# Substitutions in a minibinder against an archaeal DUF2283 domain-containing protein

The surface covered by this binder lies mostly on β-strands of the target, a DUF2283 domain-containing protein from Archaea, and extends onto neighbouring loops. The strands carry many aliphatic and aromatic side chains, while the loops are more polar.

Target sequence: MKQLNITRSRKEYIIKDLKFNYDKLNDLLYVYRENSNVYTNIVVGEFHLEFDKEGEIVGMEILKASELLSEYGILKKSLENIENVSFKVVVNNNSLLVFLGINALNEEKSATITMSDIKSPIMQVVA

Starting sequence of the 65-residue minibinder: SEEARRRALRDALEFIAYVARELGLEGSEPRIEIREVRDGDRRYLLVDAYYSNGVYINVRAPIEN

Computed backbone of the complex, before any changes:
């Protein structure tokens, strides 16, 4: 009898034709797809993920963006001068990885942010 | 209408369950809050699910007749 191999696969979420806005008064970086309708917000730490009714990611809001991103060399001055943004979220097993690329002031910087470290009693540790 | 509201709620809860499964939360029982809000002539259900690990899922479901 073959053993049933149950593995969780990663899901990748990419926003095509991404737009962005940095609200410098509130320190909020918003990346989104134009002409989309937000149906769901998922809040994980400083990230608000936006999905449409079809389950596609259509936006992300990063709170305290300069504070969070400074450890990756993405400073407030860079956020105020963004030329281009690239963005991907990978979801697996109660973890989120956010890949953010920012081109600003003739530099390309990137951040890989791990969030949702799940320590819930309902988590099963499979060794 | 009452039926439109029920449809909006059902759709929101099904979507929350889908997202929770994607996040590995299918074994968790969330705390659910439901509110109705207006934006001009449009009405929406706001359905919030709070999970014990700090994840929270909000759905803004239009109430359409």
């Amino acid at each position: 009898m073959k053993q049933l191999n149950i593995t969780r696969s990663r899901k990748e979420y990419i926003i095509k034709d991404l737009k962005f806005n940095y609200d410098k008064l509130n320190d909020l970086l918003y990346v989104y797809r134009e002409n989309s309708n937000v149906y769901t917000n998922i809040v994980v730490g400083e990230f608000h993920l936006e999905f449409d009714k079809e389950g596609e990611i259509v936006g992300m809001e990063i709170l305290k963006a300069s504070e969070l991103l400074s450890e990756y060399g993405i400073l407030k001055k860079s956020l105020e001068n963004i030329e281009n943004v690239s963005f991907k979220v990978v979801v697996n097993n109660n973890s989120l990885l956010v890949f953010l690329g920012i081109n600003a002031l003739n530099e390309e910087k990137s951040a890989t942010i791990t969030m949702s470290d799940i320590k819930s009693p309902i988590m099963q540790v499979v060794a | 209408s009452e039926e439109a509201r029920r449809r909006a709620l059902r759709d929101a809860l099904e979507f929350i369950a889908y997202v929770a499964r994607e996040l590995g939360l299918e074994g968790s029982e969330p705390r659910i809050e439901i509110r109705e809000v207006r934006d001009g002539d449009r009405r929406y259900l706001l359905v919030d699910a709070y999970y014990s690990n700090g994840v929270y899922i909000n759905v803004r479901a239009p109430i359409e007749n």

All structures and binding outcomes described here came from computational prediction, and none was measured. Each round made one substitution in the parent, meaning the best design up to that point, and compared the two. The starting design could not be placed on the target with confidence.

1. A12P, in the binder's first helix, was predicted to weaken binding. Neither the parent nor the variant had a reliable position on the target, so there were no contacts to compare. Proline lacks the amide hydrogen needed for a helical hydrogen bond, which makes a disturbed helix a plausible cause. Alanine was kept.

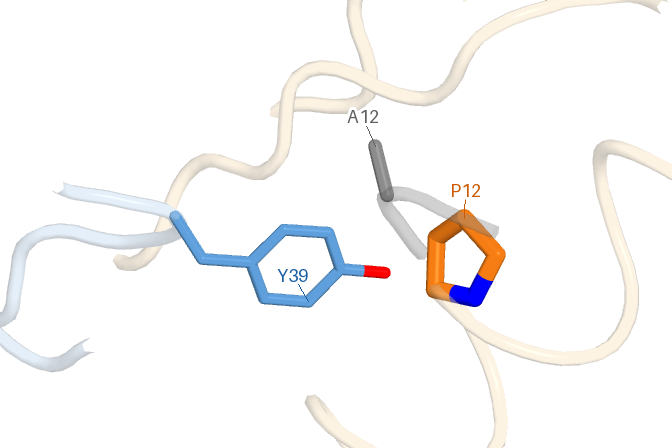
The A12P site with target Y39, showing the old side chain in gray, the new one in orange and the target residue in blue. Each close-up shows one of several predicted models, with close polar atoms joined by dashes; only those that persist from model to model count as bonds in the text.

2. L23F, farther along the same helix, gave a large predicted gain. Where the leucine design had lacked a dependable pose, the phenylalanine now rested against target I42, L49, F51, V91 and L96. These side chains form a hydrophobic cluster, and a broad, flat ring probably filled the space among them well enough to anchor the helix. This variant became the parent.

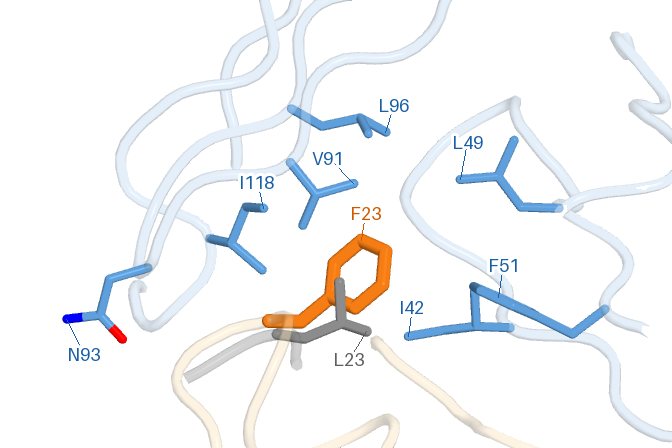
L23F among target I42, L49, F51, V91 and L96.

3. V55L, in the binder's third strand, made the modelled interaction much weaker. The valine had lain against target I42, V44 and M123, but with leucine the binder could no longer be placed reliably. Valine branches at its β-carbon, a shape that favors strands, whereas leucine branches one carbon farther out and may have suited this site less well. Valine stayed.

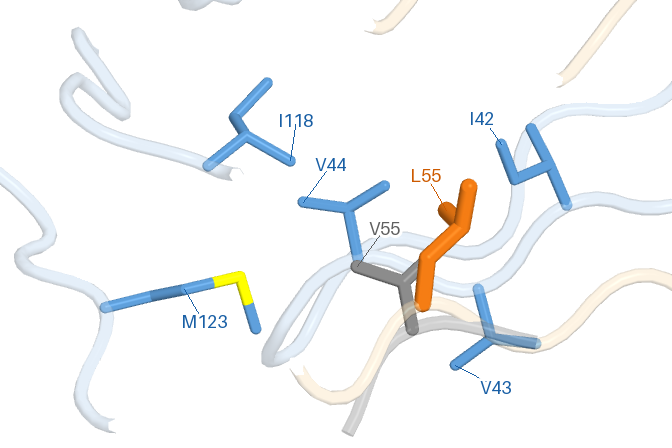
V55L laid onto the parent's pose, with target I42, V43, V44, I118 and M123.

4. F23W ranked lower than the parent. Tryptophan met the same target cluster as phenylalanine and also reached I118, but contacts disappeared elsewhere: binder F15 left target F51, binder V55 left target I42, and the backbone of binder G24 lost its hydrogen bond to target K119. The larger ring seems to have fitted only by shifting its neighbours, and it was not kept.

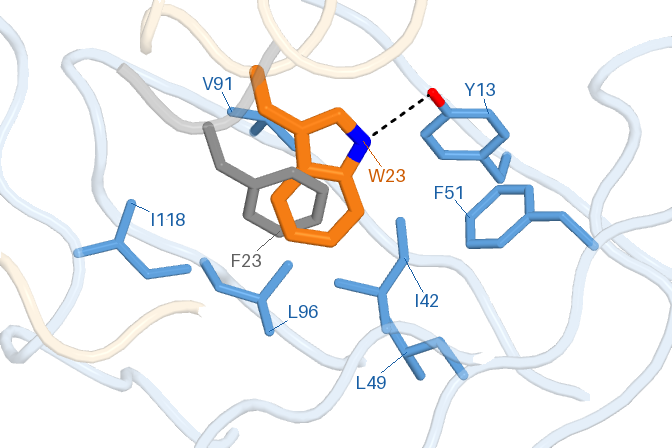
F23W with target I42, L49, F51, V91, L96 and I118.

5. E22S, in the first helix, left predicted binding about the same. The glutamate had only grazed target R8, K11, V91, N92 and N93, and the serine was similarly peripheral beside target N92 through S95. Target K119 lost its hydrogen bond from binder G24 and its packing with binder N53, apparently at little cost. The parent was retained.

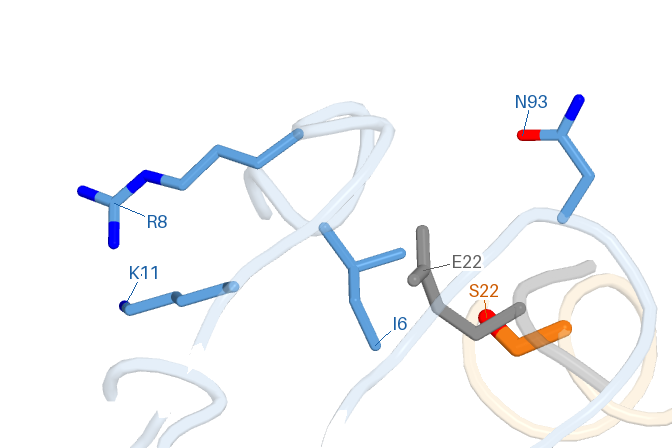
E22S near target I6, R8, K11 and N93.

6. F23Y was predicted to bind far worse. The phenylalanine's seat on target I42, L49, F51, V91 and L96 gave way to an uncertain placement of the whole binder. Tyrosine differs only by a hydroxyl, but burying that group without a hydrogen-bond partner is costly, a likely problem in such nonpolar surroundings. Phenylalanine was kept, having outranked leucine, tryptophan and tyrosine.

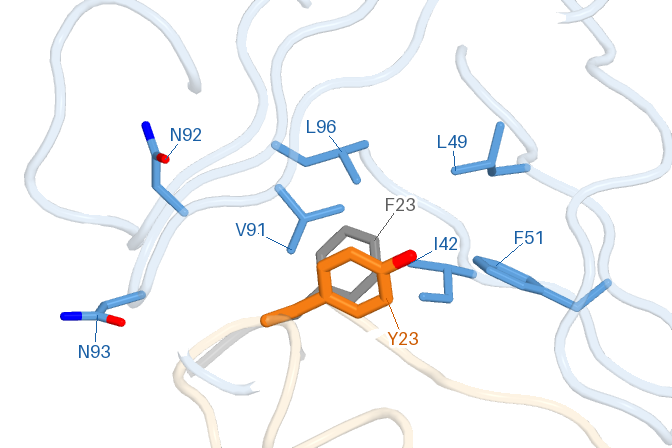
F23Y with target I42, L49, F51, V91, N92, N93 and L96.

7. A61M, in the third strand, brought a large predicted loss. The alanine's methyl group had sat against target Y39, while the methionine variant yielded no trustworthy complex. Both side chains are nonpolar, so the added length was the more likely difficulty. The substitution was dropped.

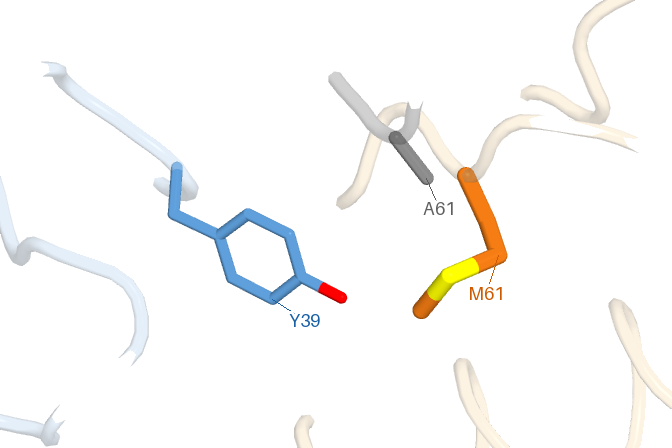
A61M beside target Y39.

8. Y56E, also in the third strand, was predicted to strengthen binding. Tyrosine and glutamate each made a backbone-to-backbone hydrogen bond with target V43 and packed against it. Elsewhere, the hydrogen bond from the backbone of binder G24 to target K119 was lost. These contacts do not explain the gain, although they show that the strand pairing did not require an aromatic ring here. The parent now carried L23F+Y56E.

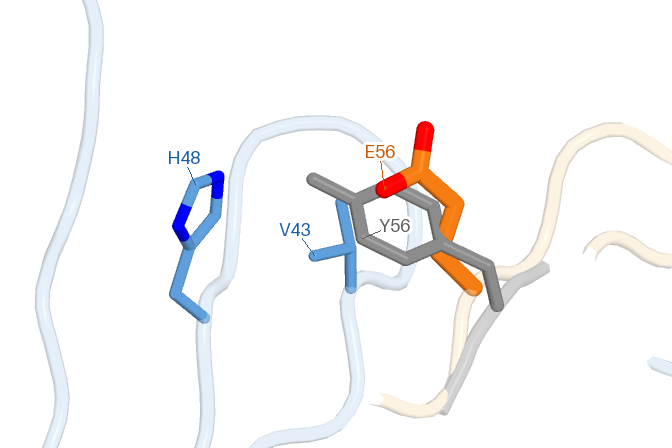
Y56E with target V43 and H48.

9. With R60E, farther along that strand, the modelled interaction got weaker. The backbone hydrogen bond to target Y39 survived, but binder N53 lost its hydrogen bond to the backbone of target I118. Reversing the charge may have altered the electrostatics of the binder or the complex, though the local contacts offered no explanation. Arginine remained.

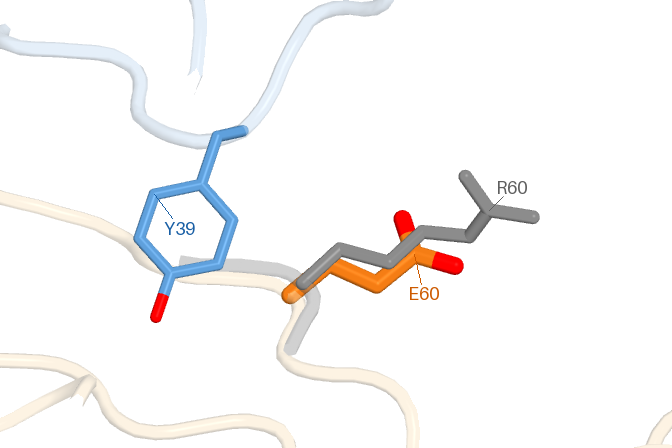
R60E next to target Y39.

10. L25F, in the loop after the first helix, made no appreciable difference to predicted binding. Leucine had brushed target I118 and K119, and phenylalanine found no lasting partner. Binder E22 gained a hydrogen bond to target Y13, while binder Y18 and N53 lost theirs to target K11 and I118, respectively, and binder V55 came away from target I42. An extra ring with nothing to rest on appeared to offer little, and it was not carried forward.

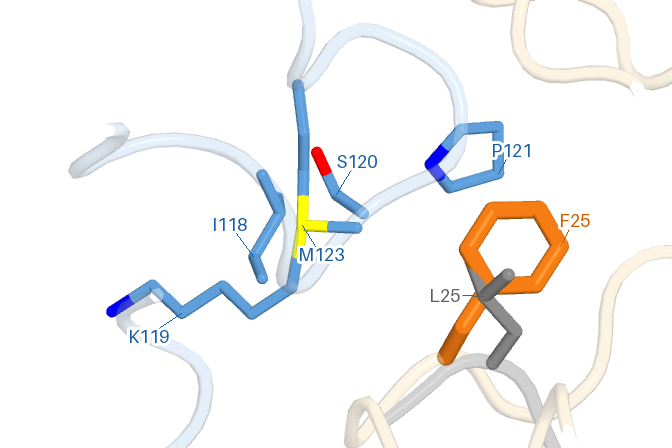
L25F near target I118, K119, S120, P121 and M123.

11. A12I, in the first helix, ranked far lower. In this parent the alanine made only glancing contact with target Y39, yet isoleucine left the binder without a well-defined pose. Isoleucine and proline are both bulkier than alanine and less favorable in a helix, so this position may matter mainly to the binder's own fold. Alanine was again retained.

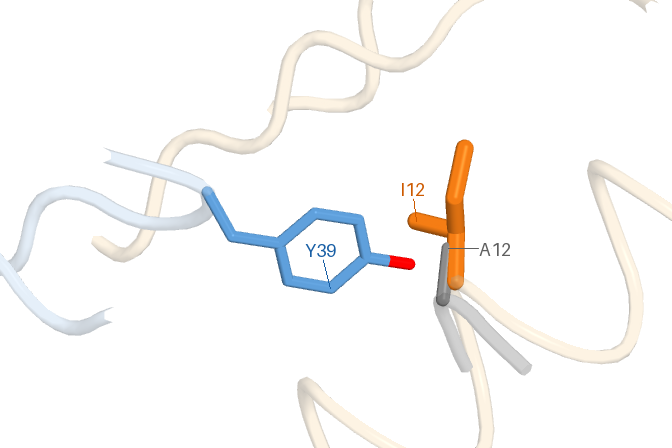
A12I with target Y39.

12. A61E was predicted to weaken binding greatly. The glutamate still lay against target Y39, as alanine had, and even added a hydrogen bond to it. However, binder F15 lost its packing with target K53, and binder N53 lost its hydrogen bond to target I118. Accommodating a longer, charged side chain on the strand may have displaced the binder at a cost the new bond could not repay. The parent was unchanged.

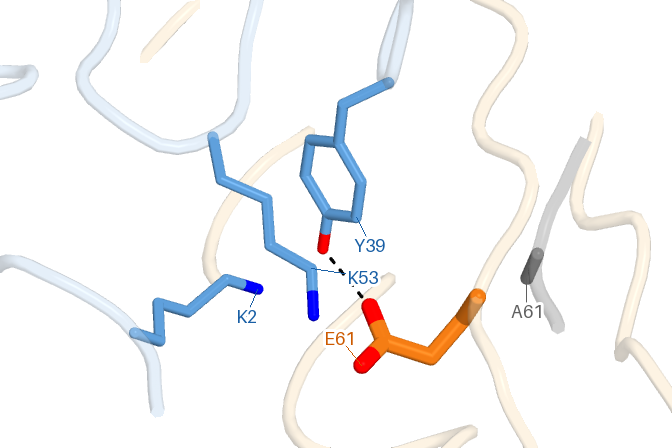
A61E with target K2, Y39 and K53.

13. V55I ranked about level with the parent. Isoleucine preserved the valine's contacts with target I42, V44 and M123 and added one with I118. Since leucine, its isomer, had caused a large predicted loss in round 3, β-branching seems more important at this strand position than the exact size of the side chain. Valine stayed in the parent.

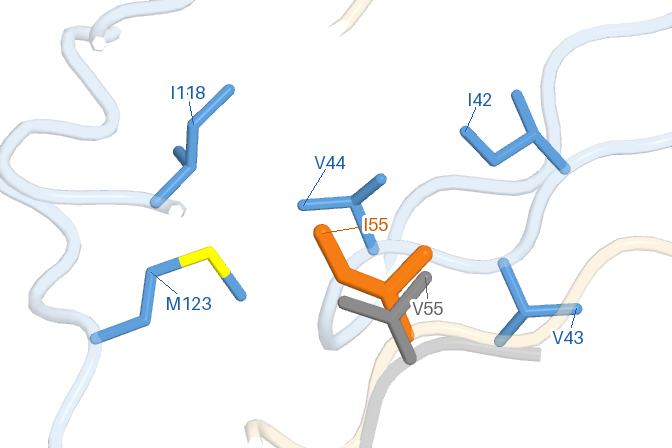
V55I among target I42, V43, V44, I118 and M123.

14. A61Y was predicted to bind much worse. The alanine's contact with target Y39 was replaced by a complex too uncertain to interpret. Methionine, glutamate and tyrosine differ widely in chemistry but are all larger than alanine, so limited room is the simplest inference from their shared outcome. Alanine was kept.

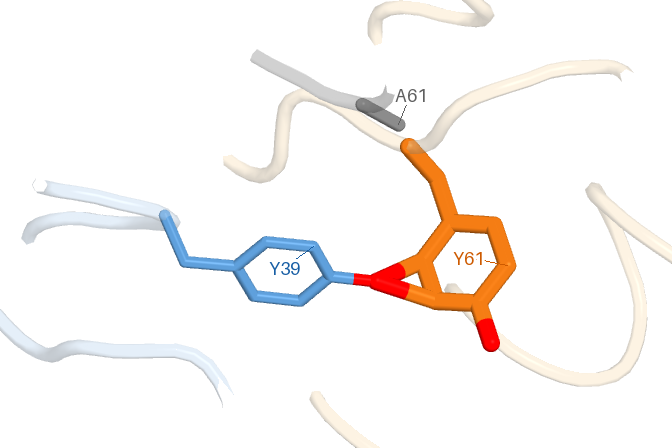
A61Y alongside target Y39.

15. V19L, in the first helix, produced a predicted gain. Valine had touched target I42 and F51, and leucine kept F51 while exchanging I42 for T40. Leucine reaches farther and is generally more comfortable in a helix, and either property could have helped. The same exchange had been strongly unfavorable at strand position 55, which illustrates how much the setting matters. V19L joined the parent.

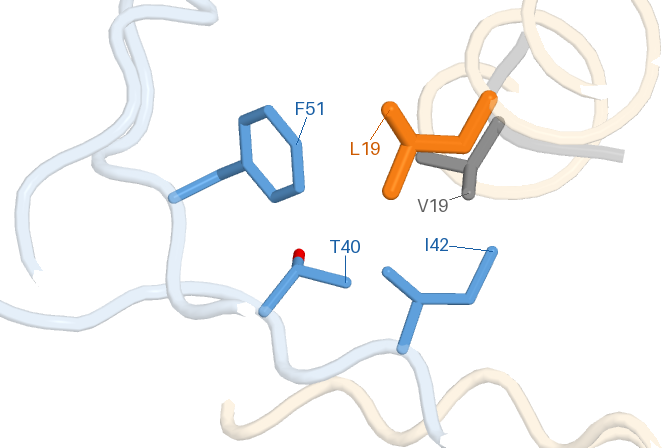
V19L with target T40, I42 and F51.

16. S28Q, in the loop following that helix, left the modelled interaction about as strong as before. Serine had made no consistent contact with the target, whereas glutamine formed a hydrogen bond to the backbone of target K119. Such a bond must compete with water and can restrict a flexible side chain, which may explain why it brought no clear benefit. The substitution was not adopted.

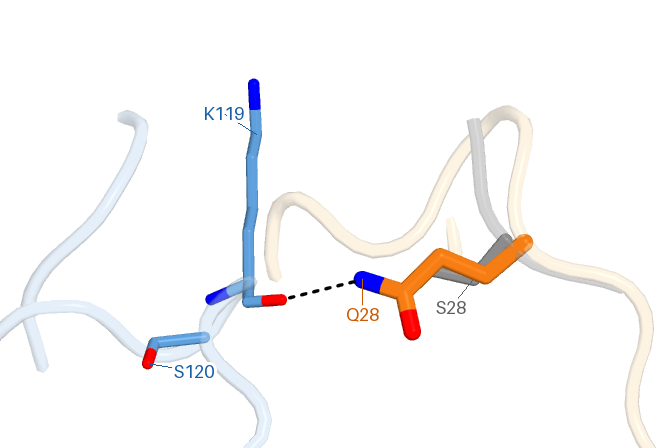
S28Q near target K119 and S120.

The best design overall carried V19L+L23F+Y56E. It ranked far higher than the starting design, and its interface was predicted with confidence.

Final sequence: SEEARRRALRDALEFIAYLAREFGLEGSEPRIEIREVRDGDRRYLLVDAYYSNGVEINVRAPIEN

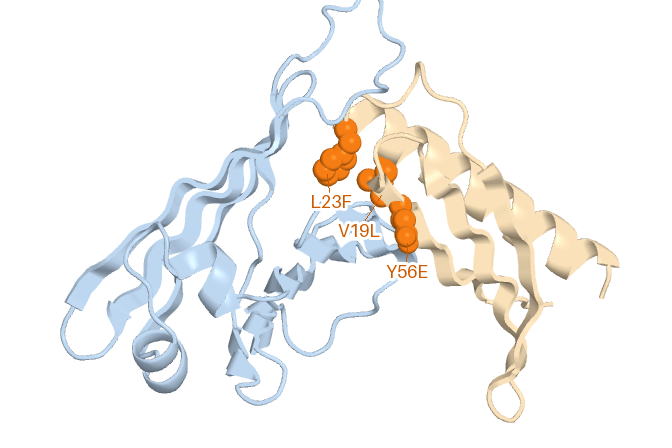
The whole final complex, with the target in pale blue, the binder in pale orange and the side chains that differ from the start as orange spheres.

Against this target, the predictions favor a binder that combines a hydrophobic helix face with a paired strand. On the helix, they favor phenylalanine at position 23, which in the final model lay against target Y13, I42, L49, F51 and V91, and leucine at position 19, against target T40 and F51. Binder F15 extended this face over target Y39, T40, F51, K53 and G55, and binder D11 formed a salt bridge with target K53, although neither position was varied.

On the strand, binder E56, N58 and R60 made backbone hydrogen bonds with target V43, N41 and Y39, respectively. Between them, binder I57 packed against target I42, and binder V59 against target Y39 and T40, while N53 in the binder's preceding loop bonded to the backbone of target I118. The predictions favor a β-branched valine or isoleucine at binder position 55, glutamate over tyrosine at 56, arginine over glutamate at 60, and the small side chain of alanine at 61.

The choices they disfavor in the binder are leucine, tryptophan or tyrosine at 23, leucine at 55, larger side chains at 61, and poor helix formers in place of alanine at 12. The substitutions at peripheral positions 22, 25 and 28 made little predicted difference, and an added contact was no assurance of a predicted gain.